# Nanobody substitutions against nucleoid-associated protein ENW10_11795

The target was the bacterial nucleoid-associated protein ENW10_11795.

Target sequence: MPVADIDLSALLKQAQALQEQFKRMQEEAASKTVEAQSGGGMVRVTADGSMRIRKIEIDPMLIGANDKAMLEDLIVVAVNDALARAQSLVTEQLGRLGPLAGLKLPGFGD

Starting nanobody, numbered sequentially: QVQLVESGGGLVQAGGSLRLSCAASGSISNAIMIGWYRQAPGKQRELVAAILRSGKIIYADSVKGRFTLSRDNAKNTVYLQMNSLKPEDTAVYYCNVDLEREYWGQGTQVTVSS

The predicted pose of the binder on its target:
Amino acid sequence: MPVADIDLSALLKQAQALQEQFKRMQEEAASKTVEAQSGGGMVRVTADGSMRIRKIEIDPMLIGANDKAMLEDLIVVAVNDALARAQSLVTEQLGRLGPLAGLKLPGFGD
Amino acid sequence: QVQLVESGGGLVQAGGSLRLSCAASGSISNAIMIGWYRQAPGKQRELVAAILRSGKIIYADSVKGRFTLSRDNAKNTVYLQMNSLKPEDTAVYYCNVDLEREYWGQGTQVTVSS
């Protein structure tokens, strides 16, 4: 329920400050990376907090095994893990915004 | 989710044998890759042997002819038979399985005395 004494100017400043914090959180998350692997480390995938894959590294031994389907499956495993870790990083960053009582931001976390 | 439990490590004299076991708590029949890796002090973890989904087995050059990787589907267990052990085989040995994600065991120490 609204309180008759609500200072709209102060509320707008709080909203602007929160928006600035959220933008800064998104920029910080995007600058951070996580790494995941599969095949005992022979596939390594780097992702960032904007949910982009930065790098995929594949050990030549897997190329020499000459099994395209297996390699594709290993890449899928590492990519999905990297994206899950990137999502956890974003979820942790959202927690640093302090209590956002009841607010769930679209596209972040489970 | 799968848990991997390794056993069979220990101290052995050069020329001796050990058999490592890796028991999985869940099905690994559909694994993309199952294998053993090792890490010696001051070195990076390296592949020892792996079973590919096709059933093909690959070995590191340093262990070919001495180590044999096998599996027992009924027991959901993977084995590494290590013969003609050398001091350079001293390492922590890890079981690894790729399913929907990568799973690792806790590692078992193998020490080969000269």
């Amino acid at each position: 329920m609204p309180v008759a004494d609500i200072d709209l100017s102060a509320l707008l400043k709080q909203a602007q400050a929160l928006q600035e914090q959220f933008k800064r959180m998104q920029e910080e998350a995007a600058s951070k990376t996580v790494e995941a692997q599969s095949g005992g480390g022979m596939v390594r995938v780097t992702a960032d907090g904007s949910m982009r894959i930065r790098k995929i590294e594949i050990d030549p031994m897997l190329i020499g095994a000459n099994d395209k389907a297996m390699l594709e499956d290993l890449i899928v495993v590492a990519v999905n893990d990297a994206l899950a870790r990137a999502q956890s990083l974003v979820t942790e960053q959202l927690g640093r915004l302090g209590p956002l009582a009841g607010l769930k931001l679209p596209g972040f976390g489970d | 989710q799968v848990q991997l439990v390794e056993s069979g490590g220990g101290l052995v004299q050069a020329g001796g044998s050990l058999r490592l076991s890796c028991a999985a708590s869940g099905s690994i029949s559909n694994a993309i890759m199952i294998g053993w890796y090792r890490q010696a002090p001051g070195k990076q973890r390296e592949l020892v042997a792996a079973i590919l989904r096709s059933g093909k087995i690959i070995y590191a050059d340093s262990v070919k002819g001495r180590f044999t990787l096998s599996r027992d589907n009924a027991k959901n267990t993977v084995y590494l038979q290590m013969n003609s052990l050398k001091p350079e085989d001293t390492a922590v040995y890890y079981c690894n399985v790729d399913l929907e994600r990568e799973y690792w065991g806790q590692g078992t120490q193998v020490t080969v005395s000269s």

All structures and binding outcomes described here were predicted computationally rather than measured.

## 1. p.Lys56Leu + p.Asn96Leu

Binder Lys56 (CDR2) grazed target Ala65, and Asn96 (CDR3) hydrogen-bonded to the target Gly40 backbone. The variant came out behind the starting design, the initial reference, in the prediction. Leu56 made no lasting contact and Leu96 only brushed Gly40. The lost hydrogen bond may have mattered, but neither substitution was isolated.

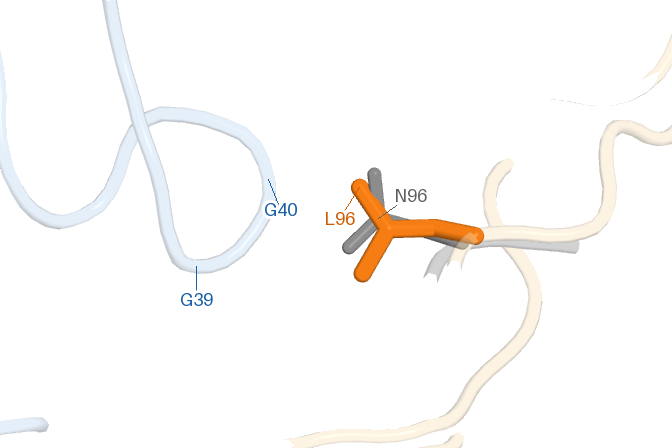
Binder p.Asn96Leu near target Gly39 and Gly40, with the old side chain gray, the new one orange and target residues blue. The close-ups each come from a single predicted structure, whose polar contacts are dashed; the discussion ignores those that don't recur across predictions.

## 2. p.Ile32Leu

Ile32 (CDR1) rested against target helix residues Met70, Asp73 and Leu74. The predicted effect was negative. Leu32 retained only Asp73 and Leu74. Because leucine and isoleucine match in size, branching probably mattered here.

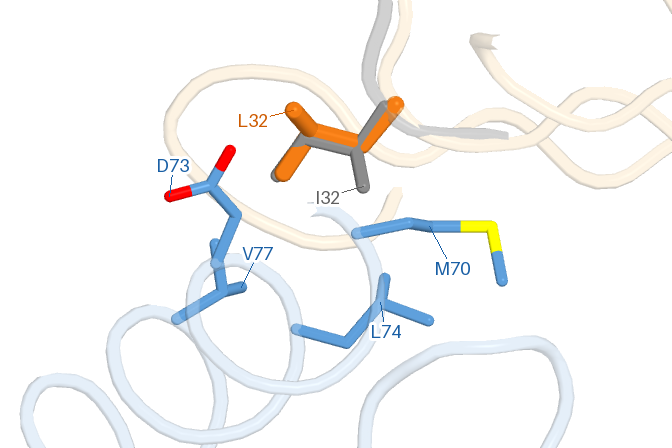
Binder p.Ile32Leu with target Met70, Asp73, Leu74 and Val77.

## 3. p.Ile32Gly

This substitution removed the side chain touching target Met70, Asp73 and Leu74. In the prediction, the variant fell behind. Gly32 merely skimmed Asp73, suggesting that the helix needed some nonpolar surface to cover it.

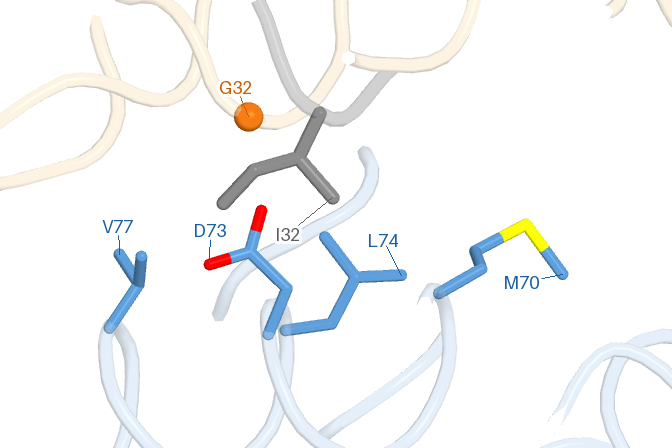
Binder p.Ile32Gly with target Met70, Asp73, Leu74 and Val77.

## 4. p.Leu52Ala + p.Asp98Asn

Leu52 (CDR2) contacted target Met70, while Asp98 (CDR3) touched target Ser38 and Leu74 and hydrogen-bonded to the Gly39 backbone. The pair came out ahead in the prediction and became the reference.

Ala52 still reached Met70, and Asn98 kept Gly39 and Leu74. Binder Met33 gained Met70, while binder Ser54 and Lys56 formed hydrogen bonds to target Asp67 and the Ala65 backbone, respectively. A smaller residue 52 may have let CDR2 settle closer, although this variant could not separate the substitutions.

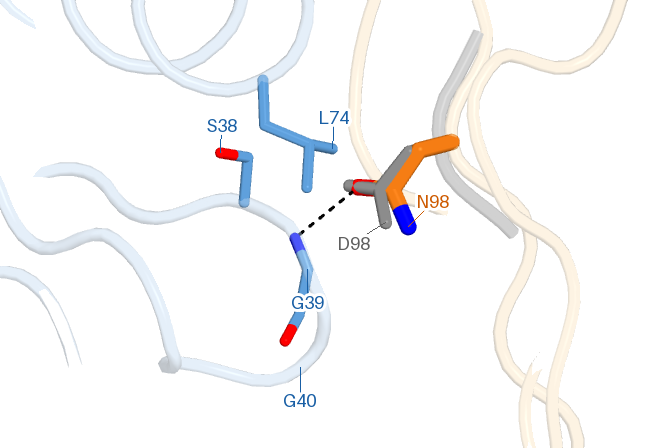
Binder p.Asp98Asn with target Ser38, Gly39, Gly40 and Leu74.

## 5. p.Glu102Tyr

Glu102 (CDR3) lay against target Gln37 and Ser38, hydrogen-bonding to Gln37 and the backbone of Gly39 and Gly40. The predicted effect was strongly negative. Tyr102 still touched Gln37 but bonded instead to target Asp81 and Arg85. Its bulky ring probably fitted poorly beside the glycine loop, whose exposed backbone suited a carboxylate.

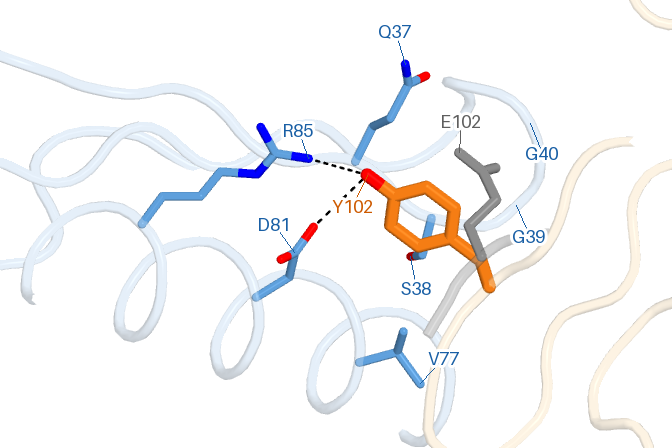
Binder p.Glu102Tyr with target Gln37 to Gly40, Asp81 and Arg85.

## 6. p.Met33Trp + p.Glu102Ser

Met33 (CDR1) contacted target Gly39, Met42, Met70 and Leu74, and Glu102 engaged target Gln37 to Gly40. The prediction placed this variant behind. Trp33 added target Leu62, but Ser102 only grazed Gln37, and binder Ile32 and Asn98 lost Met70 and Leu74, respectively. Crowding by tryptophan, lost hydrogen bonds or both may have contributed.

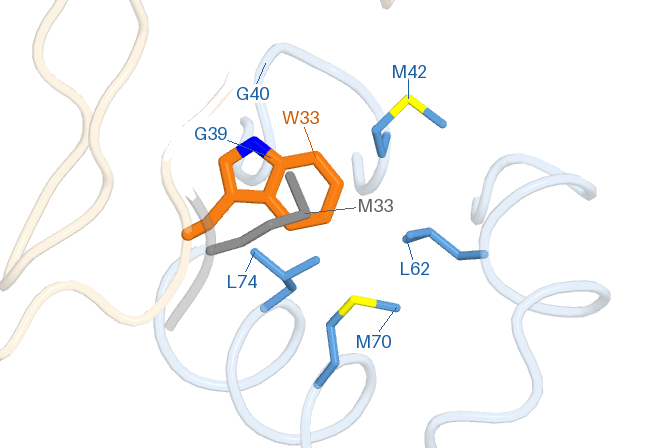
Binder p.Met33Trp with target Gly39, Met42, Leu62, Met70 and Leu74.

## 7. p.Asn98Asp

Asn98, which bonded to the target Gly39 backbone and touched Leu74, reverted to aspartate. The predicted effect was neutral, and the reference kept asparagine. Asp98 preserved both contacts and regained target Ser38. Either polar residue appeared adequate, pointing to p.Leu52Ala as the likelier source of the gain in variant 4.

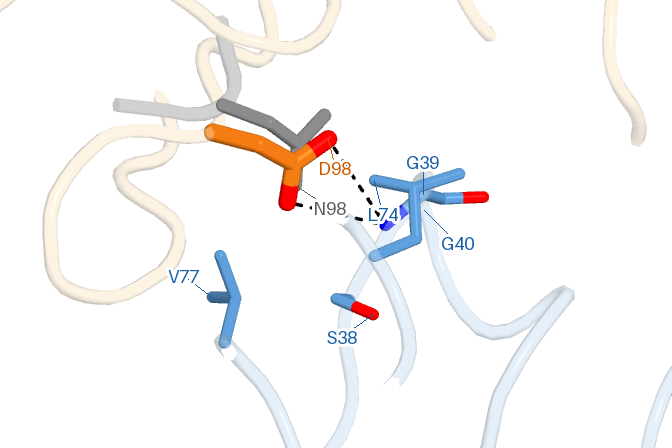
Binder p.Asn98Asp with target Ser38, Gly39 and Leu74.

## 8. p.Met33Ile + p.Glu102Asn

Met33 spanned target Gly39, Met42, Met70 and Leu74, while Glu102 bonded to target Gln37, Gly39 and Gly40. Together, the substitutions had a negative predicted effect. Ile33 reached only Met70 and Leu74, and Asn102 touched target Ser38 and bonded to the Gln37 and Gly40 backbone. Both positions lost Gly39, so either could have been responsible.

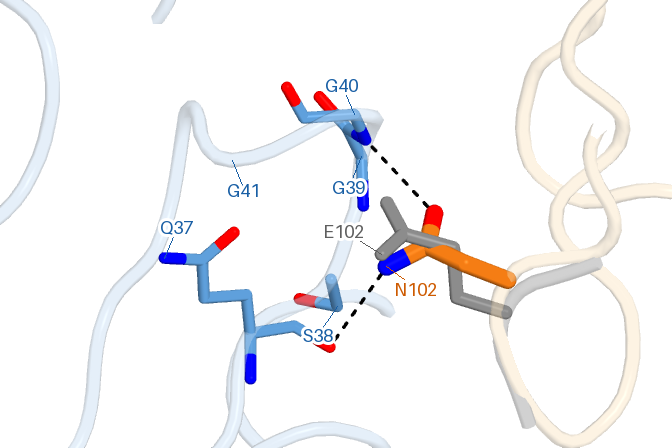
Binder p.Glu102Asn with target Gln37 to Gly41.

## 9. p.Ser54Arg + p.Asn98Met

Ser54 (CDR2) hydrogen-bonded to target Asp67, and Asn98 engaged the target Gly39 backbone and Leu74. This variant came out far behind in the prediction. Arg54 rested on target Ala69, and Met98 on target Ser38, Leu74 and Val77, while binder Glu102 lost Gln37. The added packing apparently could not replace the hydrogen bonds.

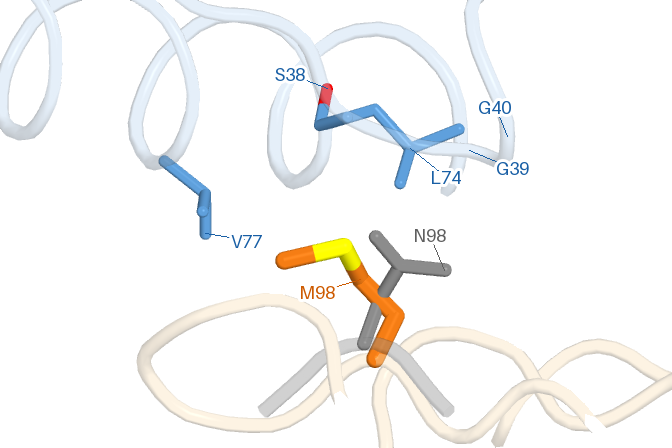
Binder p.Asn98Met with target Ser38, Gly39, Leu74 and Val77.

## 10. p.Glu100Phe + p.Glu102Arg

Glu100 (CDR3) scarcely reached target Val77, whereas Glu102 held target Gln37 to Gly40. A large negative effect was predicted. Phe100 remained peripheral. Arg102 bonded to the Gln37 backbone and formed a salt bridge with target Asp81, but left the glycines and approached target Arg85. Bulk and charge repulsion were plausible causes, though Phe100 could not be excluded.

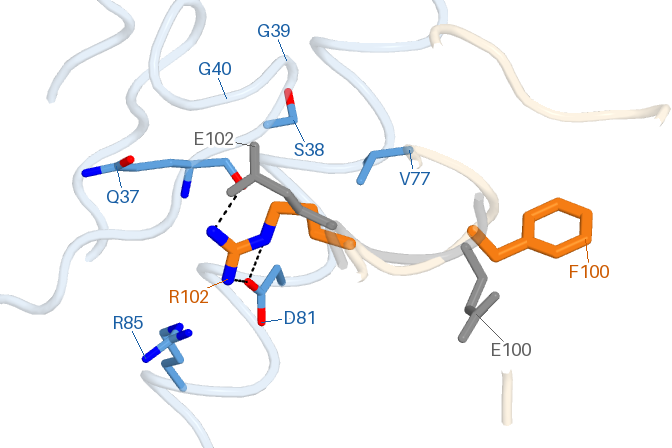
Binder p.Glu100Phe + p.Glu102Arg with target Gln37 to Gly40, Val77, Asp81 and Arg85.

## 11. p.Ile32Trp + p.Glu102Tyr

Ile32 sat on target Met70, Asp73 and Leu74, and Glu102 along target Gln37 to Gly40. The prediction put the pair far behind. Trp32 contacted target Asp73 and Val77, while Tyr102 touched target Ala36, Gln37 and Arg85 without hydrogen bonds. Tyrosine alone had been very costly, leaving tryptophan's contribution unclear.

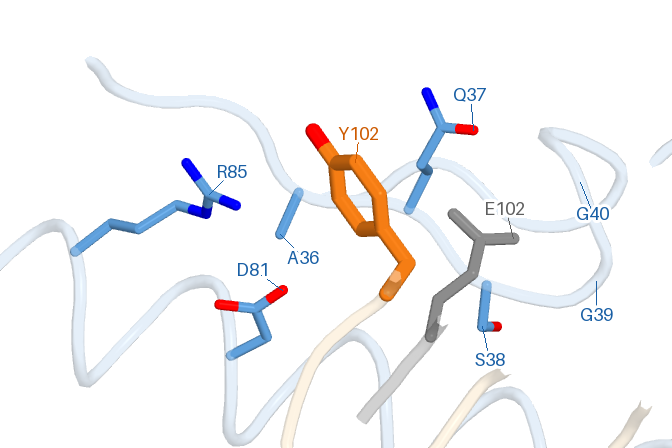
Binder p.Glu102Tyr with target Ala36 to Gly40, Asp81 and Arg85.

## 12. p.Ile32Val

Ile32, in contact with target Met70, Asp73 and Leu74, was shortened by one carbon. The predicted effect was positive, making this variant the reference. Val32 touched target Asp73 and Val77. Binder Ile58 moved from target Ala65 to Met70, and binder Arg101 reached target Asp81, though near the like-charged Arg85. Binder Ser54 lost its Asp67 bond. Given the leucine and glycine results, a compact β-branched side chain seemed to fit best.

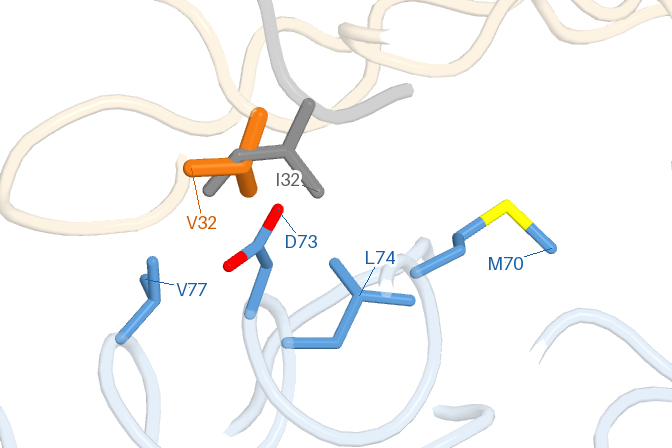
Binder p.Ile32Val with target Met70, Asp73, Leu74 and Val77.

## 13. p.Asn98Leu

Asn98 hydrogen-bonded to the target Gly39 backbone and touched Leu74. Its replacement came out far behind in the prediction. Leu98 lay against target Ser38, Leu74 and Val77 without that bond, and binder Glu102 lost its bond to target Gln37. Since leucine resembles asparagine in shape, lost polarity was the likely cause.

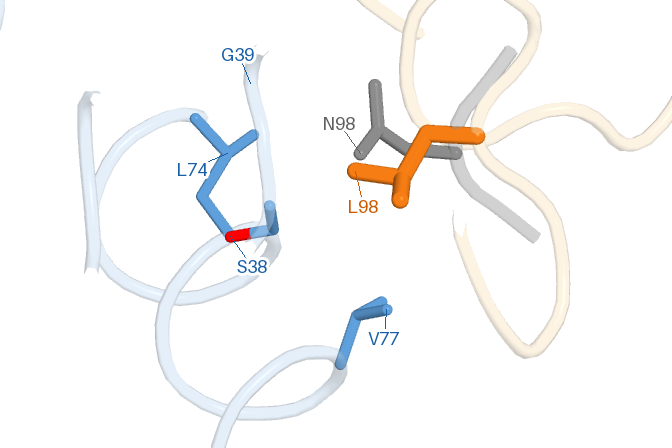
Binder p.Asn98Leu with target Ser38, Gly39, Leu74 and Val77.

## 14. p.Ile58Trp

Ile58 (CDR2) leaned on target Met70. The prediction was essentially unchanged, and the reference stood. Trp58 contacted target Met61 instead. Binder Tyr37 gained a backbone bond to target Gly40 while binder Lys56 lost its bond to target Ala65, changes that may have cancelled out.

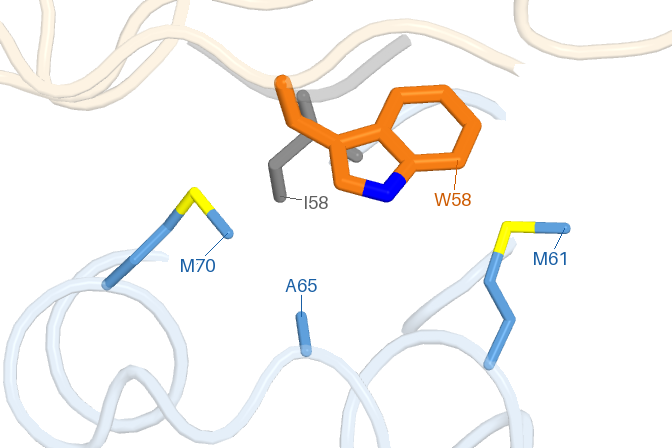
Binder p.Ile58Trp with target Met61, Ala65 and Met70.

## 15. p.Lys56Arg + p.Glu102Ser

Lys56 bonded to the target Ala65 backbone, and Glu102 to target Gln37, Gly39 and Gly40. The variant came out about level in the prediction and was not retained. Arg56 kept the Ala65 bond and added a salt bridge to target Asp67, whereas Ser102 made only glancing contacts. That bridge, or new bonds from binder Tyr37 and Asn96 to Gly40, may have offset the missing glutamate.

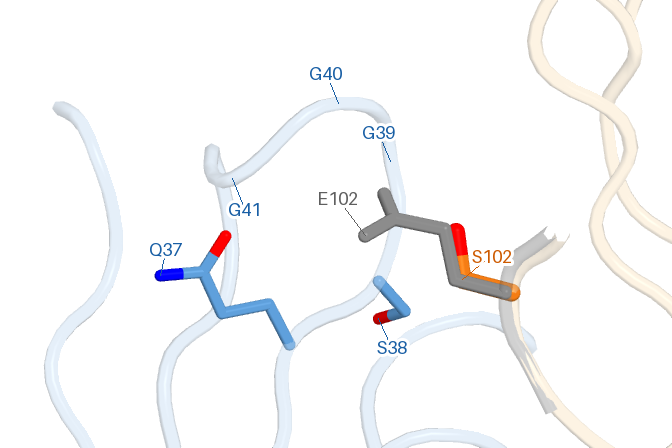
Binder p.Glu102Ser with target Gln37 to Gly41.

## 16. p.Met33Gln + p.Lys56His

Met33 touched target Gly39, Met42, Met70 and Leu74, and Lys56 bonded to the target Ala65 backbone. No appreciable change was predicted, so the reference remained. Gln33 kept only Met70 and Leu74, while His56 contacted and hydrogen-bonded to target Asp67, possibly compensating for the losses.

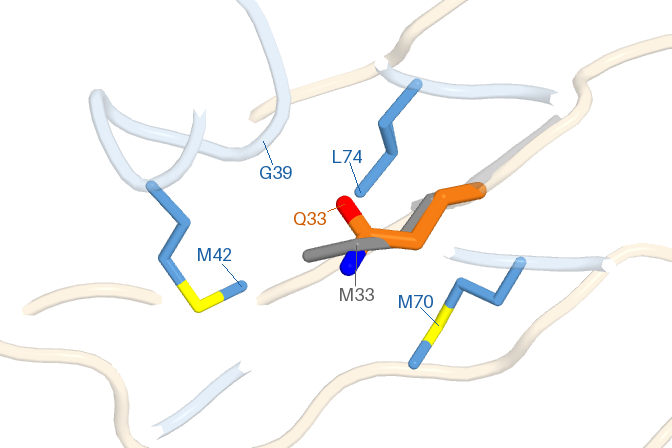
Binder p.Met33Gln with target Gly39, Met42, Met70 and Leu74.

## Final design and target preferences

The best design, variant 12, carried p.Ile32Val + p.Leu52Ala + p.Asp98Asn. It came out ahead of the starting nanobody in the prediction, with a moderately confident interface.

Final sequence: QVQLVESGGGLVQAGGSLRLSCAASGSISNAVMIGWYRQAPGKQRELVAAIARSGKIIYADSVKGRFTLSRDNAKNTVYLQMNSLKPEDTAVYYCNVNLEREYWGQGTQVTVSS

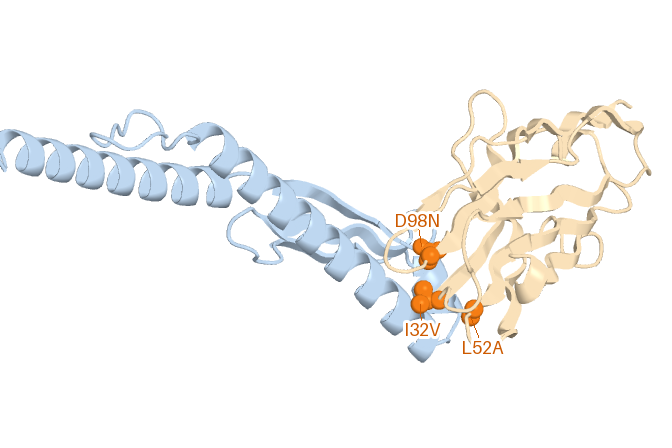
The final complex, with the target pale blue, the binder pale orange and the substituted side chains as orange spheres.

Along target Gln37 to Gly40, where glycines leave the backbone accessible, the predictions favored hydrogen-bonding partners: asparagine or aspartate at binder position 98 and glutamate at 102. Against the target helix spanning Met70 to Val77, they favored compact nonpolar residues, namely valine at 32 and probably alanine at 52, with binder Met33 bridging helix and loop.

Binder Tyr37 and Trp104 also contacted the glycine loop, Leu47 touched target Met61, and Arg53 formed a salt bridge with target Asp73, but none was varied. Binder position 58 tolerated tryptophan, and arginine or histidine at 56 appeared in neutral pairs.

The predictions disfavored hydrophobic residues at 98, bulky ones at 102, and leucine or glycine at 32. Overall, they favored preserving hydrogen bonds to the glycine loop over trading them for new contacts made by larger side chains.